Mutations in a minibinder against chorismate pyruvate-lyase

The target was chorismate pyruvate-lyase from Methylophilaceae.

Target sequence: MIWLKSPTIKGHEFSWLTEEGSLTERLKKEFNDVKVEVIYEGLALEEKTDYIREVIIKSHDKSMIYAHTRLKMNDLEDAWICLKTLGQQSLANILFKDPQISRRSLLYRVCEPEDVLYKHLKSLGYMREEIIWMRQSEWERFGKILLLTEVFLPNLFNQR

Starting binder sequence: DDDDFREAIRAARELKALLKRRDAELFREGVKAVIELPNGSTIEYDIDPPKYLGSDAGFAALVRELARKIREAQR

Modelled complex:
Amino acid sequence: MIWLKSPTIKGHEFSWLTEEGSLTERLKKEFNDVKVEVIYEGLALEEKTDYIREVIIKSHDKSMIYAHTRLKMNDLEDAWICLKTLGQQSLANILFKDPQISRRSLLYRVCEPEDVLYKHLKSLGYMREEIIWMRQSEWERFGKILLLTEVFLPNLFNQR
Amino acid sequence: DDDDFREAIRAARELKALLKRRDAELFREGVKAVIELPNGSTIEYDIDPPKYLGSDAGFAALVRELARKIREAQR
């Protein structure tokens, strides 16, 4: 699989894709009635040692950003135990506030129609035929990795 | 070896397909790619689309360069 160290799209979309701060907080500044909806949380179906958390961040019931979190189940008992009390809150409340957490890298790619993730999001009704960018980052706490994948859904950029 | 060469061809084909779908203007200043290998390791490659687009010689050069990087990453 090929990732890019920088998006190739320019302008407003580039500004969102390369946001180094909380996407949830930026959404709250630019949009109204922003809320996080957890659509799945539990064991990964294909790997029972992995924990998955999927969320949709919405504005006025419009889906703006999809986020997928993946880490080892065992790490929820020590390095990433802070996730167990997250509930319906944004993961950013943990990632940017804890000084023991660092982001290793931020990589970008287009989500292609043949990708499992594209098909998943299309089946849930979050996209149709659009060009969809996504980014991925590794977050580290006490040497343990949390993998965060964020998909920038069409409603985010379809403004008048 | 033969596995490194096969993986280089696979990566080169994926990279060429990516470049063909993108406007060459967007890559004019270059961009770094990260290529994930089947064994879980990664290699970095500086994309320079004018150098590799549109010719069999350009593709062969890309494959040789990727094969070299794969060998170096696995030593």
């Amino acid at each position: 699989m090929i990732w890019l160290k920088s998006p190739t799209i320019k302008g407003h979309e580039f500004s969102w894709l390369t946001e180094e701060g909380s996407l949830t907080e930026r959404l709250k500044k630019e949009f109204n009635d922003v809320k996080v909806e957890v659509i799945y949380e539990g064991l990964a179906l294909e790997e029972k040692t992995d924990y998955i958390r999927e969320v949709i961040i919405k504005s006025h019931d419009k889906s703006m950003i999809y986020a997928h979190t993946r880490l080892k189940m065992n790490d929820l008992e020590d390095a990433w135990i802070c996730l167990k009390t997250l509930g319906q809150q944004s993961l950013a409340n943990i990632l940017f506030k804890d000084p023991q957490i660092s982001r290793r890298s931020l990589l970008y790619r287009v989500c292609e129609p043949e990708d499992v993730l594209y098909k998943h999001l299309k089946s849930l009704g979050y996209m149709r035929e659009e060009i969809i960018w996504m980014r991925q980052s590794e977050w580290e706490r006490f040497g343990k990795i949390l993998l965060l994948t964020e998909v920038f859904l069409p409603n985010l950029f379809n403004q008048r | 070896d033969d596995d490194d060469f096969r993986e280089a061809i696979r990566a080169a084909r994926e990279l060429k397909a990516l470049l063909k779908r993108r406007d060459a203007e967007l890559f004019r200043e270059g961009v770094k790619a990260v290529i994930e290998l089947p064994n879980g390791s990664t290699i970095e490659y500086d994309i320079d689309p004018p150098k590799y687009l549109g010719s069999d010689a350009g593709f062969a050069a890309l494959v040789r360069e990727l094969a070299r990087k794969i060998r170096e990453a696995q030593r």

All structures and binding effects described here came from computational prediction, not laboratory measurement.

1. When I35V was modeled, the complex with the target was destabilized. I35, in the binder's first strand, had packed against target I2, and the variant had no reliable binding pose. Valine keeps the branching of isoleucine but is a carbon shorter, so it may have fallen short of that hydrophobic partner. The starting binder remained the working design.

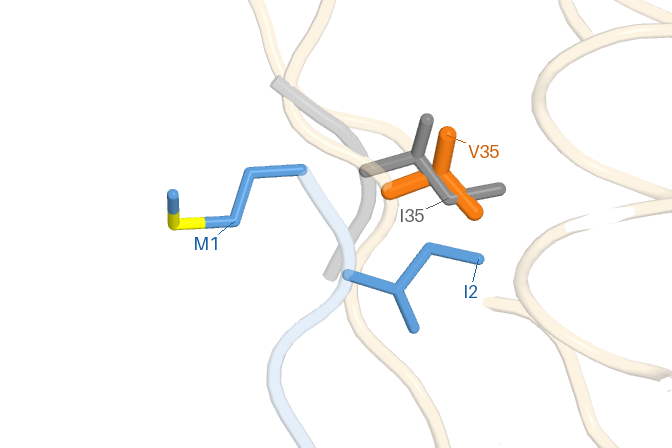
I35V near target M1 and I2, with the old side chain gray, the new one orange and target residues blue. In every panel, a dashed line is a polar contact in that particular model; a bond that most other predictions lack is treated as absent in the text.

2. Put simply, K32Y made the binder stick less tightly in the prediction. K32, also in the first strand, had shared a backbone hydrogen bond with target K5 and packed against it. With tyrosine the model could not place the binder confidently, perhaps because a rigid ring fitted poorly beside the paired backbones. The mutation was dropped.

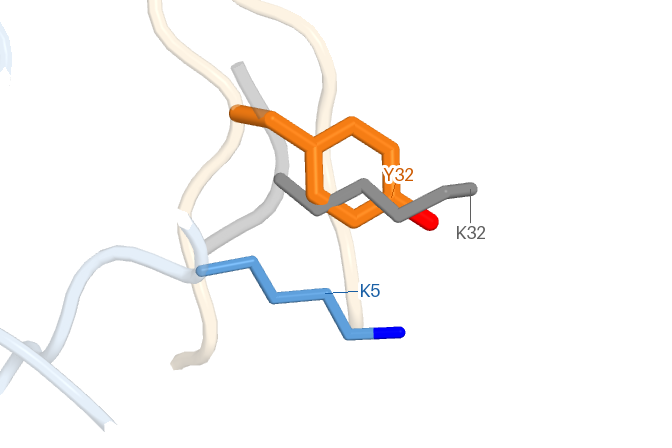
K32Y beside target K5.

3. With L15K, R22F and I35V, predicted binding fell relative to the working design. Binder L15, in the first helix, and I35 had both packed against target I2, while loop residue R22 had lain against target V110 and formed a salt bridge with target E112. No dependable pose emerged. I35V had already hurt alone, so the effects of the other mutations were unclear. None was kept.

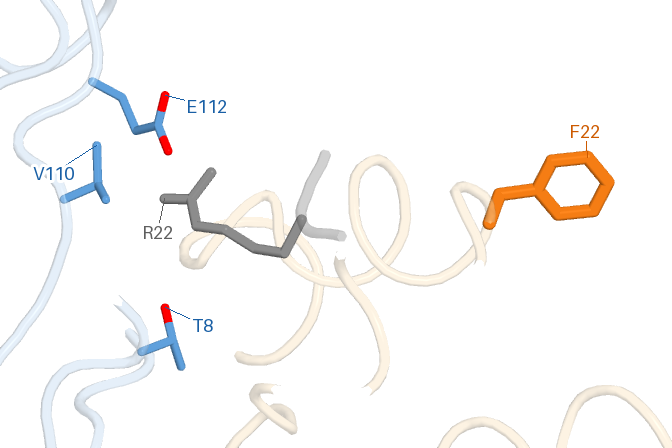
R22F with target T8, V110 and E112, the variant overlaid on the earlier design's pose.

4. When R21N, A33W and I47V were modeled together, the complex was destabilized, and its geometry became uncertain. Binder loop residue R21 had formed a salt bridge with target E112. In the binder's strands, A33 had grazed target I2, W3 and L4, and I47 had grazed target L4. Losing the charge or crowding the strands with tryptophan could each have been responsible. The working design stood.

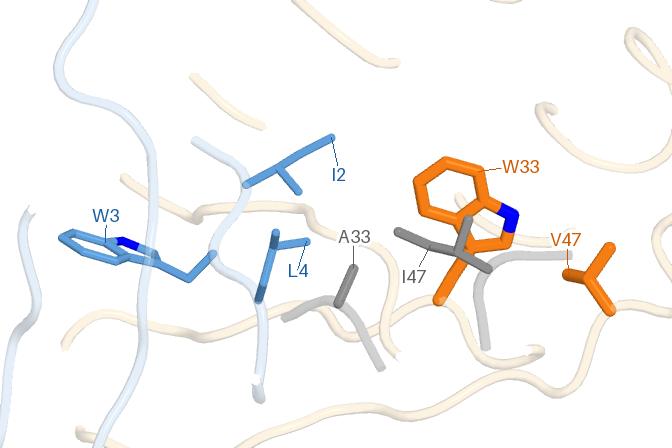
A33W and I47V with target I2, W3 and L4, the variant overlaid on the earlier design's pose.

5. E14R, L15I and L26V left the binder predicted to stick about as before. In its first helix, R14 and I15 still packed against target I2, but the hydrogen bond from E14 to that residue's backbone was gone. V26, in the second helix, made firmer contact with target T8. Binder L18 also reached target L4, and binder E36 gained a hydrogen bond to target W3. Gains and losses may have canceled, and the variant was not adopted.

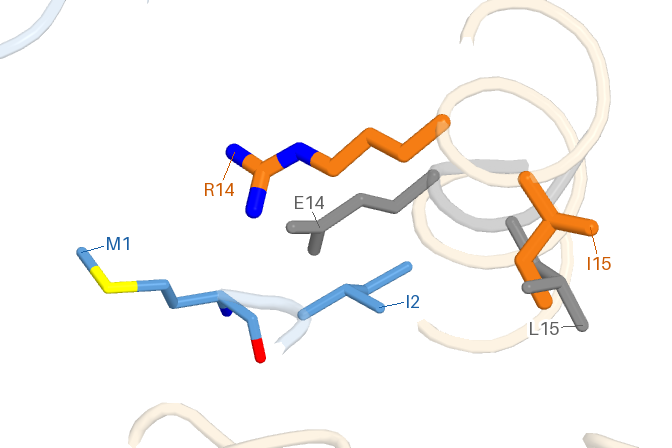
E14R and L15I near target M1 and I2.

6. For E14F, K32F and I35Y, computed binding was down, with no trustworthy pose. Aromatic rings replaced the binder side chains that had met target I2 (E14 and I35) and target K5 (K32). The result echoed K32Y and suggested little tolerance for rings along this stretch, though no single mutation could be blamed. All were discarded.

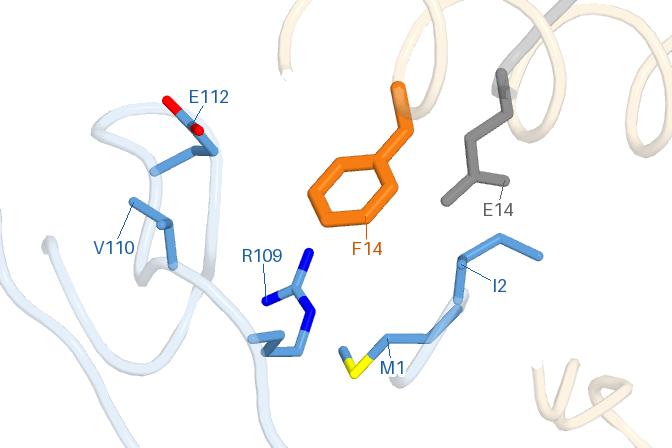
E14F with target M1, I2, R109, V110 and E112.

7. Modeling R21I, R22K and A33L gave a less stable complex, without a well-defined pose. Both binder arginines had formed salt bridges with target E112, which isoleucine cannot do. As in variant 4, a larger side chain also replaced A33, next to target I2, W3 and L4, so charge loss and crowding again could not be separated. The working design was unchanged.

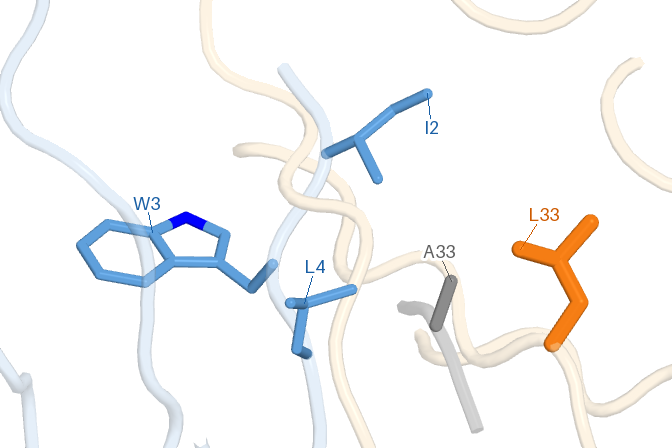
A33L with target I2, W3 and L4, the variant overlaid on the earlier design's pose.

8. Put simply, K32T was predicted to make the binder stick more tightly. T32 kept the backbone hydrogen bond and packing with target K5, and binder R21 gained packing against target E112. The local contacts did not explain the gain. Threonine favors strands, however, and removed a positive charge beside the target's lysine, plausibly without the awkward bulk of a ring. This became the working design.

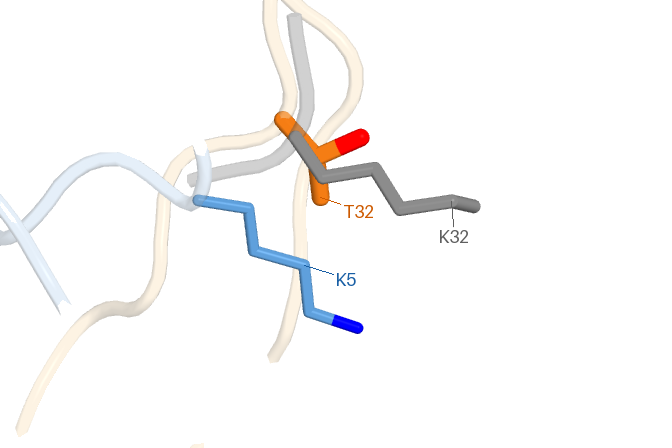
K32T beside target K5.

9. With L26Y, predicted binding was flat against the working design. In the binder's second helix, L26 had only brushed target T8, whereas tyrosine packed against it. Valine had done likewise in variant 5, suggesting that this extra contact was worth little by itself. L26 was retained.

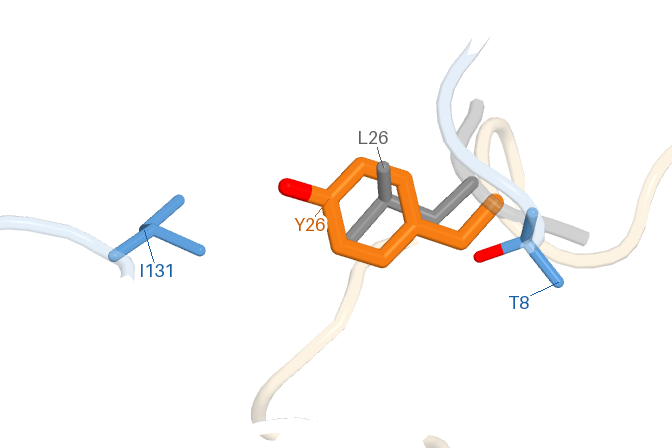
L26Y with target T8 and I131.

10. When L26K, E29N and V31Y were modeled, the complex was destabilized and no convincing pose remained. In the binder's second helix, L26 had lain near target T8 and E29 had formed a salt bridge with target K10. Strand residue V31 had packed against target L4 and S6. A less favorable charge near the target's lysine, or a ring too large for the valine's site, might have contributed. The set was dropped.

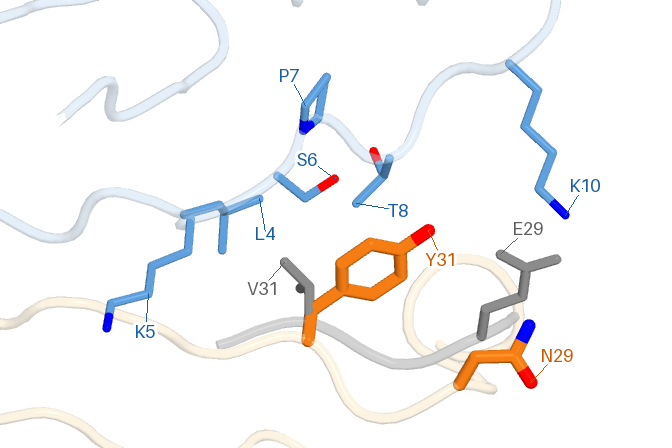
V31Y and E29N with target L4, K5, S6, P7, T8 and K10.

11. L15I, L18Q and E36D together made the binder stick more tightly in the model. L18, in the first helix, had made no lasting target contact. Q18 packed against target I2, R109 and V110, and hydrogen-bonded to target E112 and the backbone of target V110. Binder I15 stayed on target I2, while D36 kept the backbone bond to target M1 but lost packing on target W3. Nearby, binder D23 engaged target T8 and K10, and binder L26 settled on target T8, as R21, R22 and F27 gave up some packing. The glutamine's network seemed the likeliest source of the gain, though this variant did not isolate it. All three mutations were carried forward.

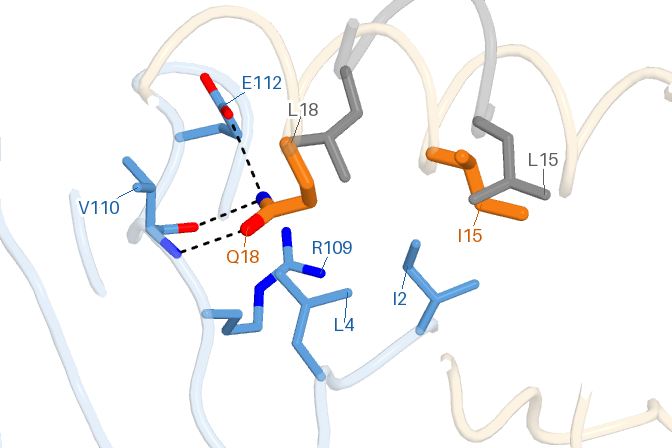
L18Q and L15I with target I2, L4, R109, V110 and E112.

12. With Q18E, predicted binding dropped sharply, and the pose became unreliable. Glutamate has nearly the shape of glutamine but lacks its hydrogen-donating amide. It probably could not replace the bonds to target E112 and the target V110 backbone, and it brought negative charge toward an acidic residue. Q18 stayed in the working design.

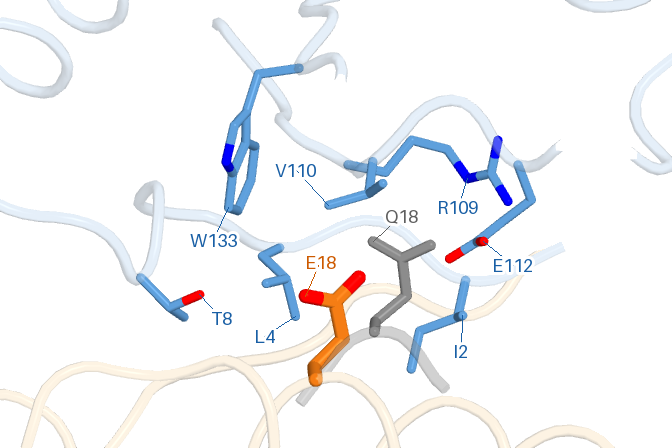
Q18E with target I2, L4, T8, R109, V110, E112 and W133.

13. When A11V, A17R and R22S were modeled, the complex was stabilized. In the binder's first helix, V11 only skimmed target I2, as alanine had. R17 reached much further than A17, packing against target E112 and forming a salt bridge with target E114. In the loop, S22 hydrogen-bonded to and packed against target T8, which R22 had by then scarcely touched. Binder E14 also gained a salt bridge with target R109, and binder V31 met target T8. Credit could not be divided, and the whole set entered the working design.

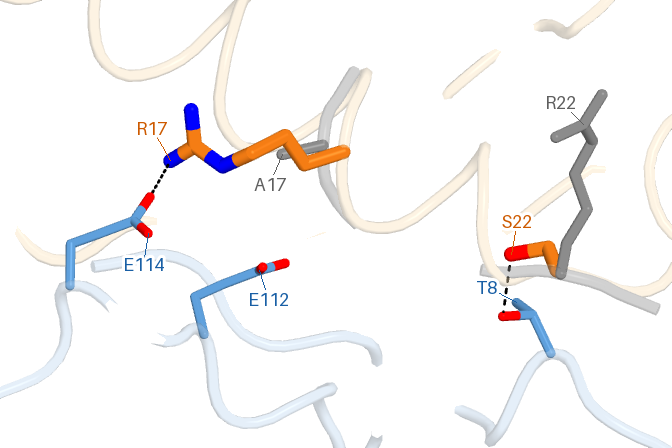
A17R and R22S with target T8, E112 and E114.

14. Put simply, S22R left the binder expected to stick much as before. The restored arginine kept the hydrogen bond and packing with target T8 and also reached target W133. Either polar side chain apparently served, which suggested that the previous gain owed more to A17R or A11V. S22 was kept.

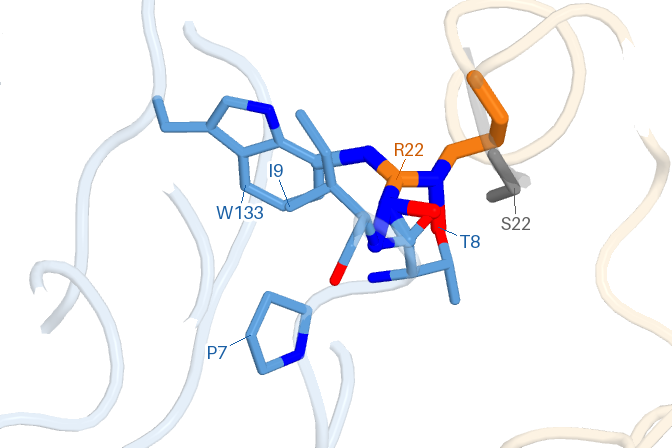
S22R with target P7, T8, I9 and W133.

15. With R21Y, predicted binding rose greatly over the working design. By this stage binder R21 had no salt bridge and was packing against hydrophobic target V110 and I131. Tyrosine packed on target I131 only, and binder V31 regained contact with target S6. An uncharged ring plausibly suited that surface better than arginine, although the contacts did not account for the size of the gain. Y21 was carried forward.

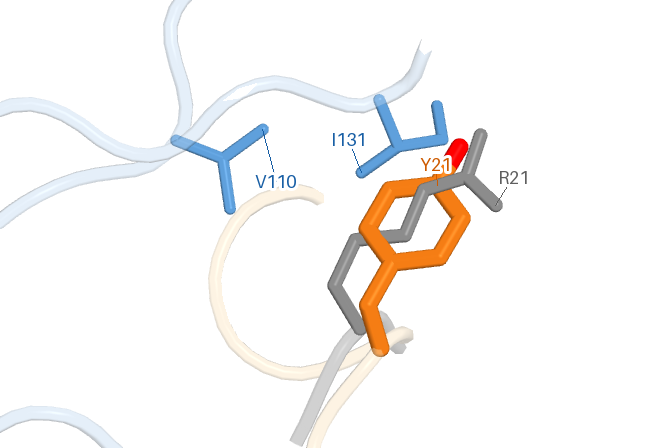
R21Y with target V110 and I131.

16. When R17A, Q18F and Y21K were modeled, the complex was strongly destabilized. Binder A17 lost the salt bridges to target E112 and E114, and F18 exchanged the glutamine's network for a glancing contact with target L4. K21 left target I131 for a salt bridge with target E112, which evidently did not compensate. Binder E14 also lost its packing on target M1 and its bond to the target I2 backbone. The individual costs were not resolved, and the variant was set aside.

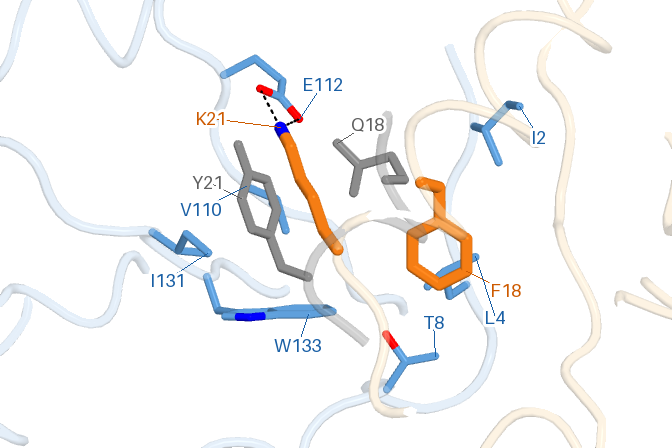
Q18F and Y21K with target I2, L4, T8, V110, E112, I131 and W133.

17. Q18L made the binder stick less tightly, according to the prediction. Leucine packed against target L4 but supplied none of the glutamine's hydrogen bonds. Binder E14, R17 and I35 also lost contacts with target M1, E114 and I2, respectively. This reversion isolated the value of Q18 and suggested that its amide helped hold the neighboring residues in place. The glutamine was retained.

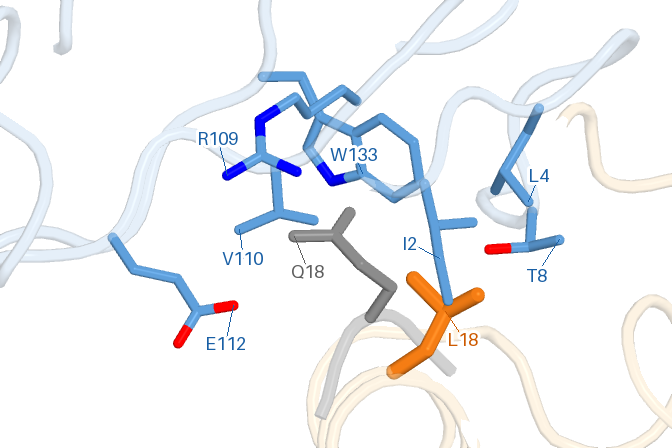
Q18L with target I2, L4, T8, R109, V110, E112 and W133.

18. With L19S, computed binding was lower than for the working design. L19, in the binder's first helix, had packed against target T8, whereas serine made no persistent contact. Binder Y21 and F27 picked up target E112 and T8, respectively, but V31 lost target S6. The small polar side chain probably left a gap that leucine had filled, and L19 stayed.

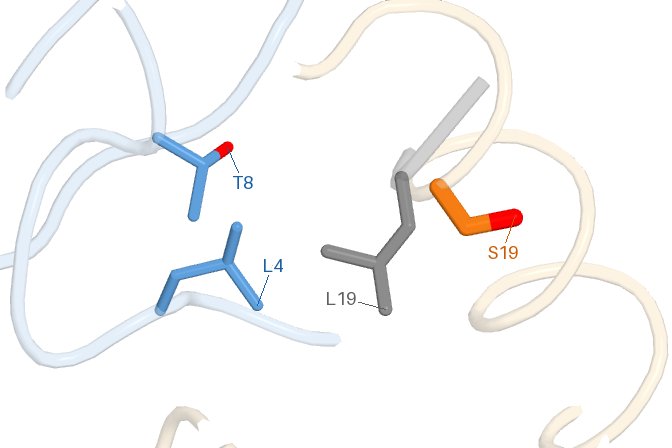
L19S with target L4 and T8.

19. When E14N, D23E and L26Q were modeled, the complex was destabilized. Binder N14 kept packing on target I2 and replaced a like-charge approach to target E112 with a hydrogen bond, but lost target M1, the bond to the target I2 backbone and the salt bridge with target R109. In the loop, E23 kept neither the backbone bond to target T8 nor the salt bridge with target K10. Q26 only grazed target K10, where leucine had packed against target T8, I9 and K10. Binder E25 lost its salt bridge to that lysine too, while F27 gained target T8. No single mutation could be held responsible, and none was kept.

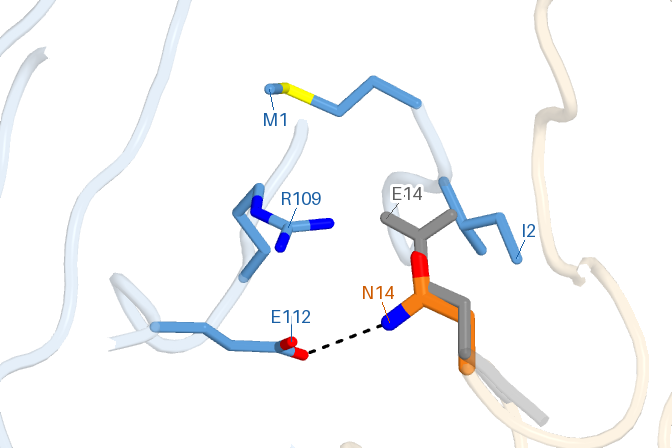
E14N with target M1, I2, R109 and E112.

The best design overall was variant 15, carrying A11V, L15I, A17R, L18Q, R21Y, R22S, K32T and E36D. Its modeled interface was confident, and it was predicted to bind far better than the starting binder.

Final binder sequence: DDDDFREAIRVAREIKRQLKYSDAELFREGVTAVIDLPNGSTIEYDIDPPKYLGSDAGFAALVRELARKIREAQR

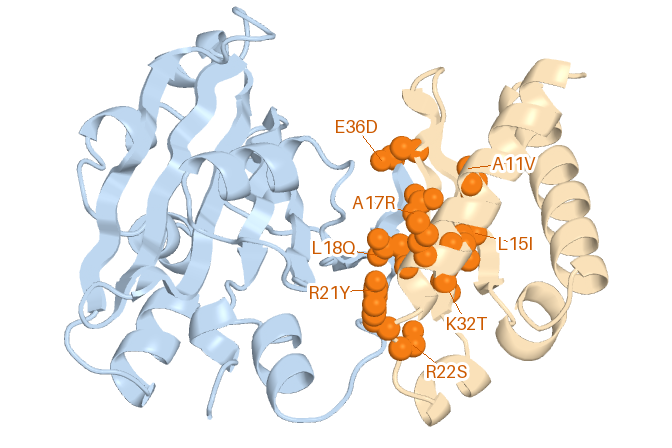
The final complex, with the target pale blue, the binder pale orange and side chains differing from the start as orange spheres.

The predictions favored a binder strand paired with the target's N-terminal strand, through backbone bonds from T32, V34 and D36 to target K5, W3 and M1. Threonine was preferred at binder position 32, and aliphatic side chains at 15 and 35 covered target I2. Binder E44 added a salt bridge to target K5.

On the binder's first helix and loop, the clearest preferences were glutamine at 18, bonding to target V110 and E112, tyrosine at 21 against target I131, and leucine at 19 against target T8. Support came only from combined mutations for R17 facing target E112 and E114, E14 near target R109, and D23 and L26 along target T8 to K10. Position 22 accepted serine or arginine.

The predictions argued against an acidic or hydrophobic residue at binder position 18, shortening I35 or L19, and tyrosine at 32. Bulkier side chains at 31 and 33 were also suspect, though never tested alone.